Side-chain swaps in a minibinder against a putative acetyltransferase

The target was a putative acetyltransferase from Bacillota.

Target sequence: MKIRKYKQDDCLEIIQLFEDTIKSINSFDYTPIQIDAWLNNHRTPNQWNQLLLSHHTYVAIEDNKVVGFADIDDCGYFDHLYVHKDYQHQGIATLLSDTVEELHLAPIIQTDASITARPFFERRGYQVLQEQHVQCNGIELTNYKMEKKMGPSN

Starting binder sequence: MTLAEEVLAALRDSDADDFIYFLRFPATAAGRAEAVALGEEVETAFNNDTDDEDLKDFQVEFSVKFDLGDGIPPNWRLRFRRRLKEDVAREQ

The two are predicted to dock like this:
């Protein structure tokens, strides 16, 4: 398993992975209308690229393709964690999460976890601060504000 | 090709400024020892190689951590990380 920094050439593959994973994996916990609203986020490929370049973004590589990605900003906000729908349950989310958390960018890491992702973050030591009801294209989705206090870098 | 040669080839061939390679070893004392031995062998071989001008600006470090697994059995996880020396120095 290989992990490296994101580069612009990964952008279209990441967008496809993001969309496929939401359709295939998150659809267990969200209605079709909610999934459609989530996927219709109105980000262009250039906006995706600029976002991912501005964050600390890492990609997981297997079989010469992107099989996951994660990003965290300079303030400790863990923004994305996605694993390819066909590579689930292989420890990839753990490798990506360890990679971005070990950057030690902030004393507290926060994230807004989907219903699907919440159990994973709880197993990593994140605690739920608040259940949230957010509007996405006029459709309400539930997520969870969660945080983890980081220890020393050693 | 040995496992050390495979890992060295991957570390040498990457075009990324920050490149990470993971391997998993059995959750035993012997598995940990094998992970550490491979880690030391590869790190030493990469960092002492002075023949490649394109790689002289990079360094490799390794770590071995216990991984409880998530959808996989518990294991010893060997991590190699190749970074630019200047980026490591800037973080100091």
């Amino acid at each position: 398993m290989k992990i490296r920094k994101y580069k612009q050439d990964d952008c279209l593959e990441i967008i496809q992975l993001f969309e496929d994973t939401i359709k295939s994996i998150n659809s267990f916990d969200y209605t079709p209308i909610q999934i459609d609203a989530w996927l219709n986020n109105h980000r262009t490929p250039n906006q995706w690229n600029q976002l991912l370049l501005s964050h600390h973004t890492y990609v997981a590589i297997e079989d010469n393709k992107v099989v996951g990605f994660a990003d965290i900003d300079d303030c400790g906000y863990f923004d994305h964690l996605y694993v390819h729908k066909d590579y689930q349950h292989q420890g990839i989310a753990t490798l990506l999460s360890d990679t971005v958390e070990e950057l030690h960018l902030a004393p507290i890491i926060q994230t807004d976890a989907s219903i699907t992702a919440r159990p994973f973050f709880e197993r990593r030591g994140y605690q739920v601060l608040q259940e949230q009801h957010v509007q996405c294209n006029g459709i309400e989705l539930t997520n969870y504000k969660m945080e983890k206090k980081m220890g020393p870098s050693n | 090709m040995t496992l050390a040669e495979e890992v060295l080839a991957a570390l040498r061939d990457s075009d990324a400024d920050d490149f990470i390679y993971f391997l998993r070893f059995p959750a035993t004392a012997a598995g940990r020892a094998e992970a550490v031995a491979l880690g030391e062998e590869v790190e030493t071989a990469f960092n002492n190689d002075t023949d490649d001008e394109d790689l002289k600006d990079f360094q490799v470090e390794f770590s071995v951590k216990f991984d409880l697994g998530d959808g996989i059995p518990p294991n010893w996880r060997l991590r190699f990380r190749r970074r630019l020396k200047e980026d490591v120095a800037r973080e100091q």

Every structure and every effect on binding described here was predicted by computer, not measured.

1. The first variant was p.Asp15Trp/p.Phe22Ile/p.Asp70Asn. In the binder's loops, Asp15 had grazed target Lys7, while Asp70 had contacted target Gly91 and Phe120 and salt-bridged Arg123. First-strand Phe22 had made a backbone hydrogen bond to target Met1 and rested against Ile3 and Leu95. The modelled interface deteriorated sharply from the starting baseline. The binder could no longer be placed reliably, leaving the responsible swap unclear.

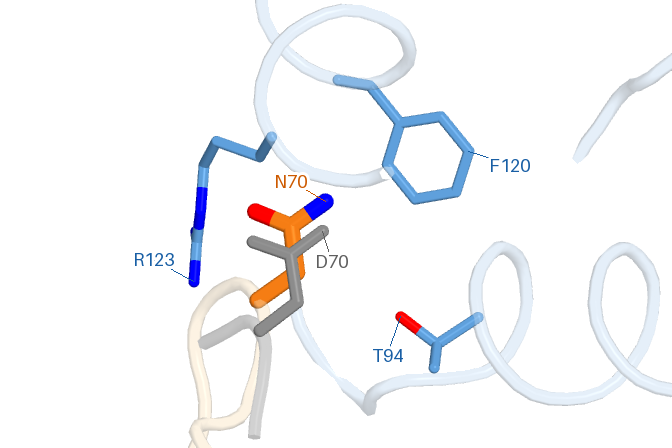
The p.Asp70Asn swap, old side chain gray and new orange, with target Thr94, Phe120 and Arg123 in blue. In every panel, a dashed line is a polar contact in that particular model; the description keeps to bonds found in a majority of the models.

2. Variant p.Asp18Glu/p.Phe19Leu/p.Phe22Ile altered the first strand, where Asp18 had hydrogen-bonded target Tyr58 and the Lys5 backbone, Phe19 had touched target Lys2, and Phe22 had met target Met1, Ile3 and Leu95. The modelled interface deteriorated. Glu18 lost target Lys5 and Ile22 lost target Ile3, suggesting a looser fit between the strands.

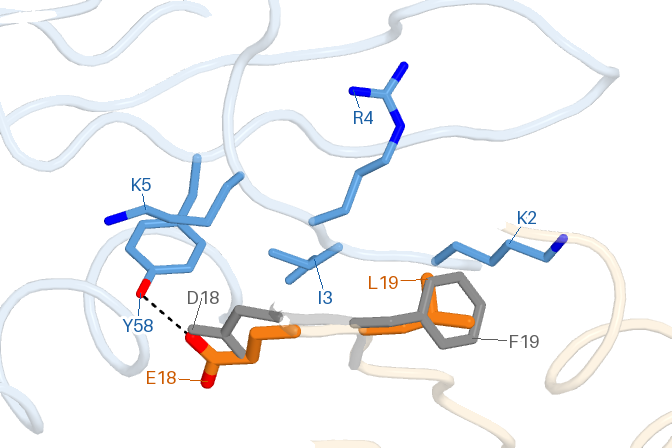
Swaps p.Asp18Glu/p.Phe19Leu beside target Lys2, Ile3, Arg4, Lys5 and Tyr58.

3. Alone, p.Asp70Lys reversed the charge of the loop residue that had paired with target Arg123. The modelled interface deteriorated severely, and no dependable binding arrangement emerged. Replacing an attraction with repulsion between positive charges was the likely cause.

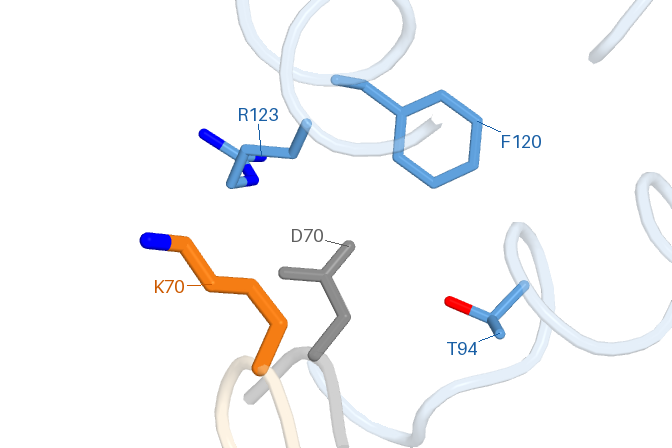
Swap p.Asp70Lys with target Thr94, Phe120 and Arg123.

4. The swap p.Ile20Phe enlarged a first-strand residue whose only partner had been target Ile3. The modelled interface improved, and this variant became the baseline. Phe20 kept the backbone bond and packing with Ile3 and also reached target Tyr58 and Thr99, while binder Phe22 settled against target Met1. The ring probably covered surface that the shorter isoleucine had left open.

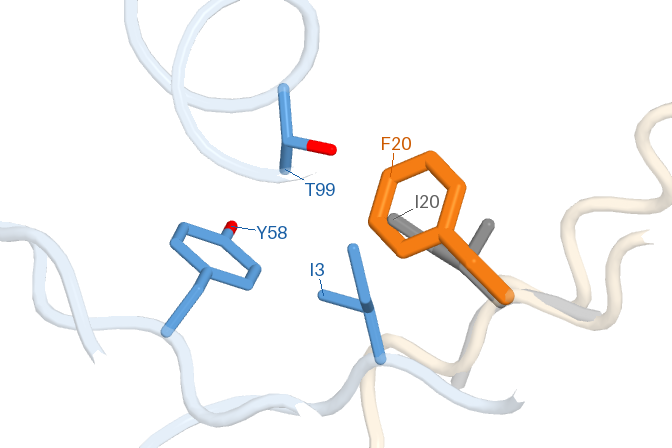
Swap p.Ile20Phe with target Ile3, Tyr58 and Thr99.

5. Next, p.Phe20Tyr added a hydroxyl to the ring lying against target Ile3, Tyr58 and Thr99. The modelled interface was essentially unchanged, so the baseline kept Phe20. Tyr20 held Ile3 and Thr99 but not Tyr58, and binder Lys65 lost its salt bridge to target Glu102. Either aromatic ring apparently suited the site.

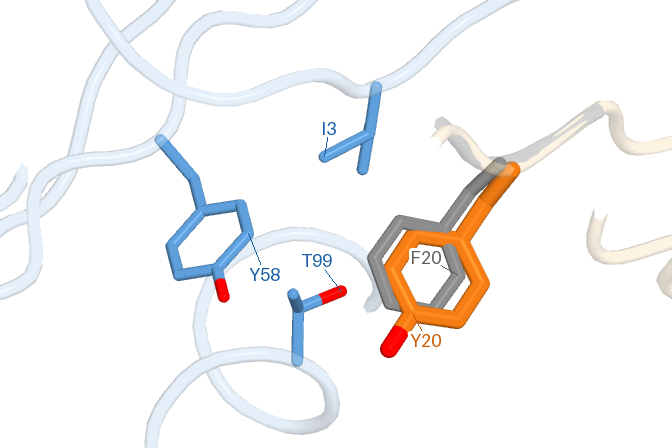
Swap p.Phe20Tyr with target Ile3, Tyr58 and Thr99.

6. Variant p.Phe20Ile/p.Lys65His/p.Gly71Tyr replaced that same ring, the second-strand lysine paired with target Glu102, and a loop glycine that had skimmed target His89. The modelled interface deteriorated greatly. Tyr71 leaned on His89, but His65 had no lasting partner and Ile20 reached only target Ile3. Undoing the earlier gain probably explained part of the decline.

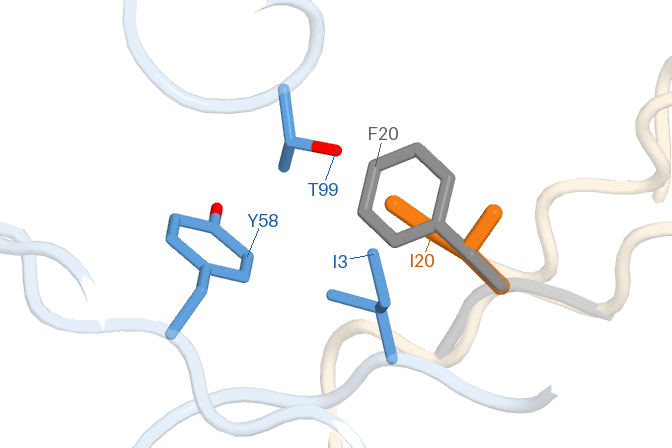
Swap p.Phe20Ile with target Ile3, Tyr58 and Thr99.

7. In p.Asp15Tyr/p.Tyr21Phe/p.Phe22Val, the loop aspartate had formed a salt bridge with target Lys7 in the baseline. On the first strand, Tyr21 had touched target Lys2, and Phe22 target Met1, Ile3 and Leu95. A steep deterioration of the modelled interface followed. The bridge vanished, Phe21 left Lys2, and the small Val22 side chain reached only Leu95; any of these losses could have contributed.

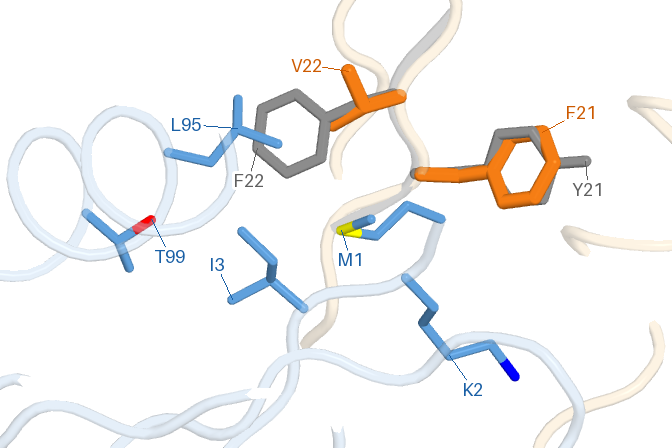
Swaps p.Tyr21Phe/p.Phe22Val with target Met1, Lys2, Ile3 and Leu95.

8. Variant p.Ala10Leu/p.Asp18Pro/p.Phe20Val changed a first-helix alanine that had brushed target Lys2, the strand aspartate bonded to target Lys5 and Tyr58, and the ring against target Ile3, Tyr58 and Thr99. The modelled interface deteriorated drastically, leaving the binder's position uncertain. Proline lacks a backbone amide hydrogen and may have disrupted strand pairing, while valine offered less packing surface.

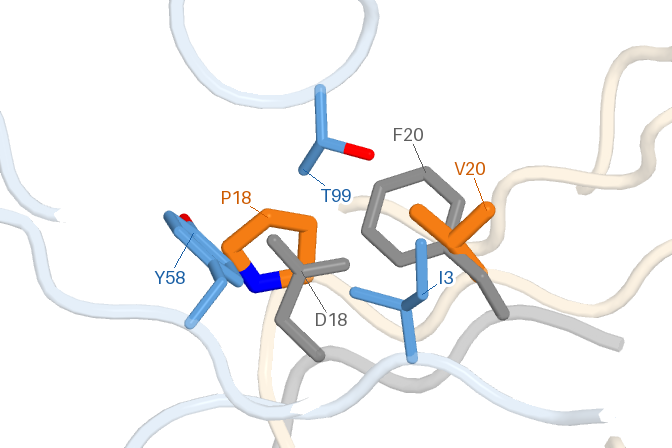
Swaps p.Asp18Pro/p.Phe20Val with target Ile3, Tyr58 and Thr99.

9. Before p.Phe19Tyr/p.Gly71Ala/p.Arg77Lys, Phe19 had touched target Lys2, Gly71 had grazed target His89, and third-strand Arg77 had lain against target Leu95 while bridging to Asp98. With these swaps the modelled interface deteriorated. The contacts did not explain why: all persisted, Ala71 met His89 more fully, and binder Arg24 gained a hydrogen bond to target Gly91.

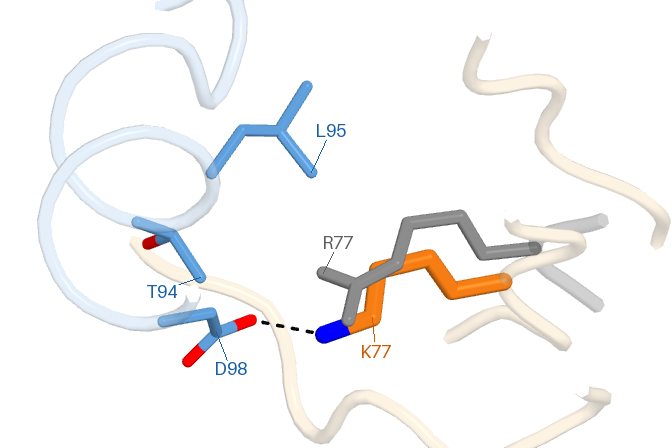
Swap p.Arg77Lys with target Thr94, Leu95 and Asp98.

10. Variant p.Asn48Ala/p.Thr50Asp/p.Arg82Lys affected the second helix, a loop and the third strand, respectively, at positions without persistent target contact. The modelled interface improved greatly, and all three swaps entered the baseline. The new residues made no lasting contact either. An effect on the binder's own fold was conceivable, since alanine favors helices, but no single swap could be credited.

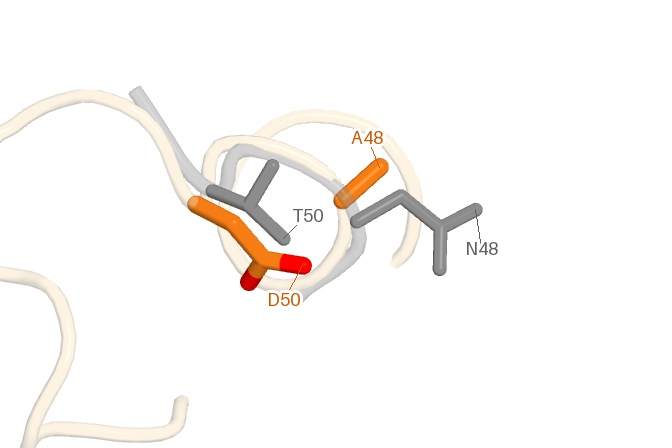
Swaps p.Asn48Ala/p.Thr50Asp, with no target residue near enough to draw.

11. The swaps p.Ala10Leu/p.Asp18Lys/p.Arg81Glu included two charge reversals. Asp18 had hydrogen-bonded target Lys5 and Tyr58, while Ala10 and third-strand Arg81 had only brushed target Lys2 and Leu103, respectively. The modelled interface deteriorated sharply. Leu10 rested against Lys2, but Lys18 touched its partners without hydrogen bonds, Glu81 disengaged, and binder Arg24 lost a bond to target Gln90. The missing polar bonds may have outweighed the added packing.

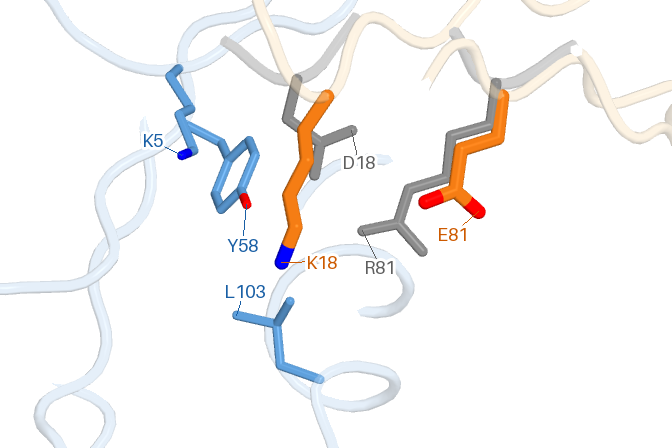
Swaps p.Asp18Lys/p.Arg81Glu with target Lys5, Tyr58 and Leu103.

12. Variant p.Arg24Thr/p.Gly71Asp/p.Ile72Leu involved residues facing a target loop. First-strand Arg24 had bonded to the backbone of target Gln90, with binder loop residues Ile72 against Gln90 and Gly71 near target His89. Here the modelled interface deteriorated. Asp71 met His89 and Leu72 added target Gly91, but Thr24 lost the hydrogen bond, perhaps because it was too short.

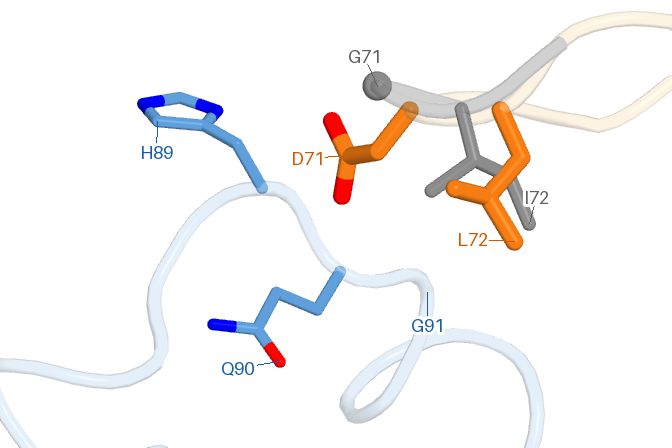
Swaps p.Gly71Asp/p.Ile72Leu with target His89, Gln90 and Gly91.

13. With p.Phe20Lys, a flexible, charged chain replaced the ring contacting target Ile3, Tyr58 and Thr99. The modelled interface deteriorated. Lys20 retained only Ile3, binder Asp18 lost its backbone bond to target Lys5, and binder Lys65 parted from target Glu102. Lysine seemed a poor substitute for a broad nonpolar face.

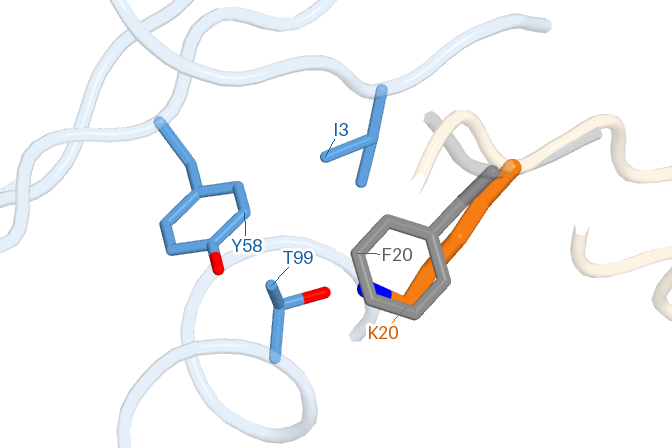
Swap p.Phe20Lys with target Ile3, Tyr58 and Thr99.

14. Variant p.Asp17Gln/p.Phe20Leu/p.Asp70Leu changed the same ring and two loop aspartates: Asp17 had lacked a regular partner, whereas Asp70 had touched target Phe120 and bridged to Arg123. The modelled interface deteriorated severely. Gln17 stayed free and Leu20 kept the ring's partners, but Leu70 merely lay against Arg123. The lost charge pair was a plausible cause, though not isolated here.

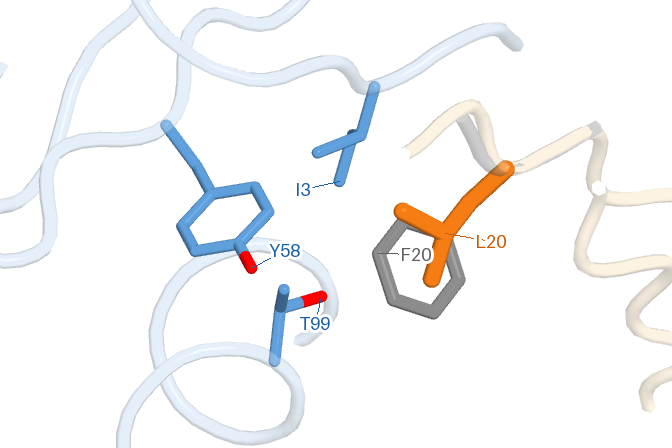
Swap p.Phe20Leu with target Ile3, Tyr58 and Thr99.

15. In p.Asp17Ser/p.Phe19Trp/p.Tyr21Phe, the unpartnered loop aspartate changed along with both first-strand aromatics that had rested on target Lys2. The result was a large deterioration of the modelled interface. Both rings kept Lys2 and Trp19 reached target Arg4, but binder Ala16 lost Arg4, and hydrogen bonds to the target backbone at Lys5 and Gln90 disappeared. The bulky indole may have displaced its neighbors.

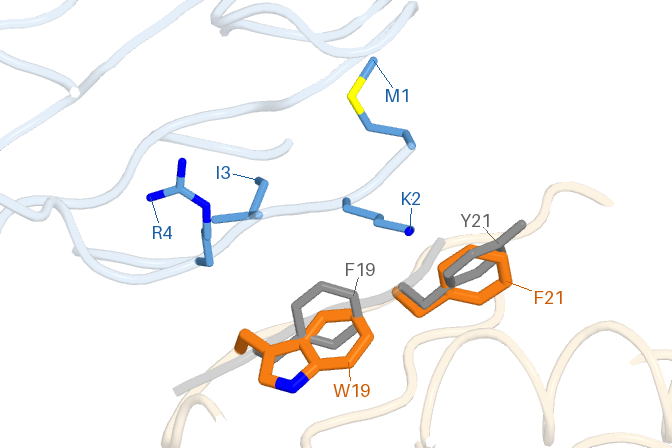
Swaps p.Phe19Trp/p.Tyr21Phe with target Met1, Lys2, Ile3 and Arg4.

16. Variant p.Ser14Thr/p.Ala16Asp/p.Ser63Thr altered two loop positions and one in the second strand; only Ala16 had engaged the target, at Arg4. The modelled interface improved, making this the baseline. Asp16 kept Arg4 and added a salt bridge to target Lys7, although binder Asp18 lost its backbone bond to target Lys5. Neither threonine engaged the target, so charge matching was a reasonable explanation, but the swaps were not tested separately.

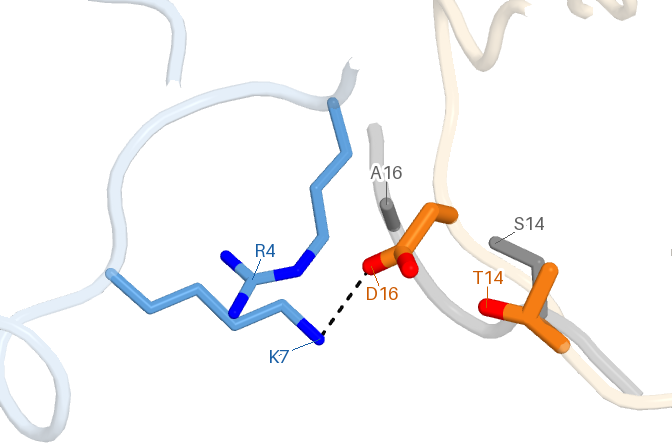
Swaps p.Ser14Thr/p.Ala16Asp with target Arg4 and Lys7.

17. The single swap p.Lys56Asp reversed a loop charge that had made no sustained target contact. The modelled interface held roughly steady, and the baseline kept Lys56. Asp56 also found no partner, probably lying too far away to matter.

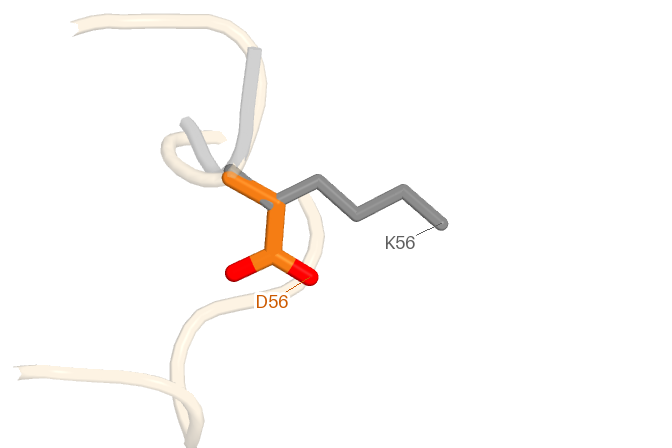
Swap p.Lys56Asp, with no target residue near enough to draw.

18. Before p.Asp17Asn/p.Phe22Leu/p.Asp70Asn, Asp17 had grazed target Lys5, Phe22 had covered target Met1, Ile3 and Leu95, and Asp70 had paired with target Arg123. The modelled interface deteriorated steeply. Asn17 and Leu22 preserved their predecessors' contacts, but neutral Asn70 only skimmed Arg123 and nearby target residues, again suggesting that the salt bridge mattered.

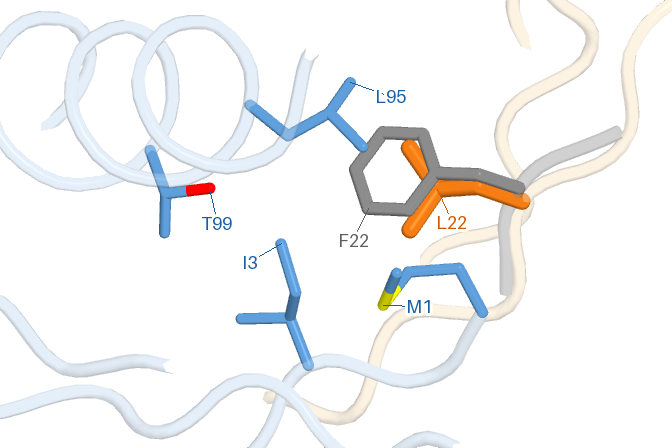
Swap p.Phe22Leu with target Met1, Ile3, Leu95 and Thr99.

The best design was variant 16, carrying p.Ser14Thr/p.Ala16Asp/p.Ile20Phe/p.Asn48Ala/p.Thr50Asp/p.Ser63Thr/p.Arg82Lys. Its modelled interface was confidently predicted and had improved greatly over the start.

Final binder sequence: MTLAEEVLAALRDTDDDDFFYFLRFPATAAGRAEAVALGEEVETAFNADDDDEDLKDFQVEFTVKFDLGDGIPPNWRLRFRKRLKEDVAREQ

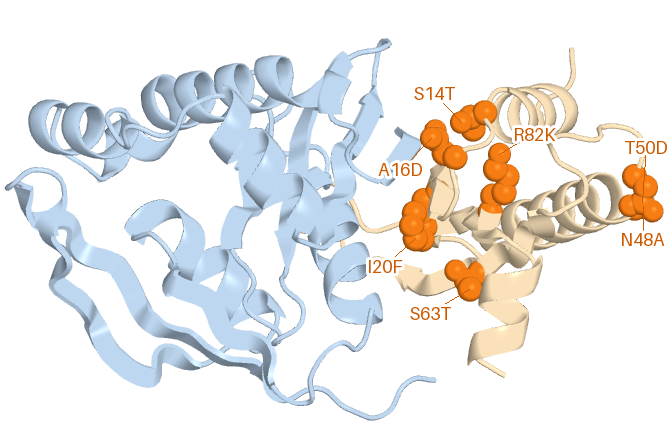
The final complex, target pale blue and binder pale orange, with side chains differing from the start as orange spheres.

The predictions favored a binder strand paired with the target's first strand, with an aromatic ring at binder position 20 against target Ile3 and Thr99. They also favored keeping binder Asp18, Phe19, Tyr21 and Phe22, although these were changed only in combinations. Complementary charges surrounded this strand: binder Asp70 with target Arg123, Asp16 with target Lys7, Arg77 with target Asp98, and Arg79, never varied, with target Glu102. The combined swaps at binder positions 48, 50 and 82 helped without lasting target contact. The clearest choices to avoid were lysine at binder position 20 or 70 and isoleucine at 20. Every variant that removed the acid at 70 fared far worse, and extra packing at 71 never accompanied a predicted gain.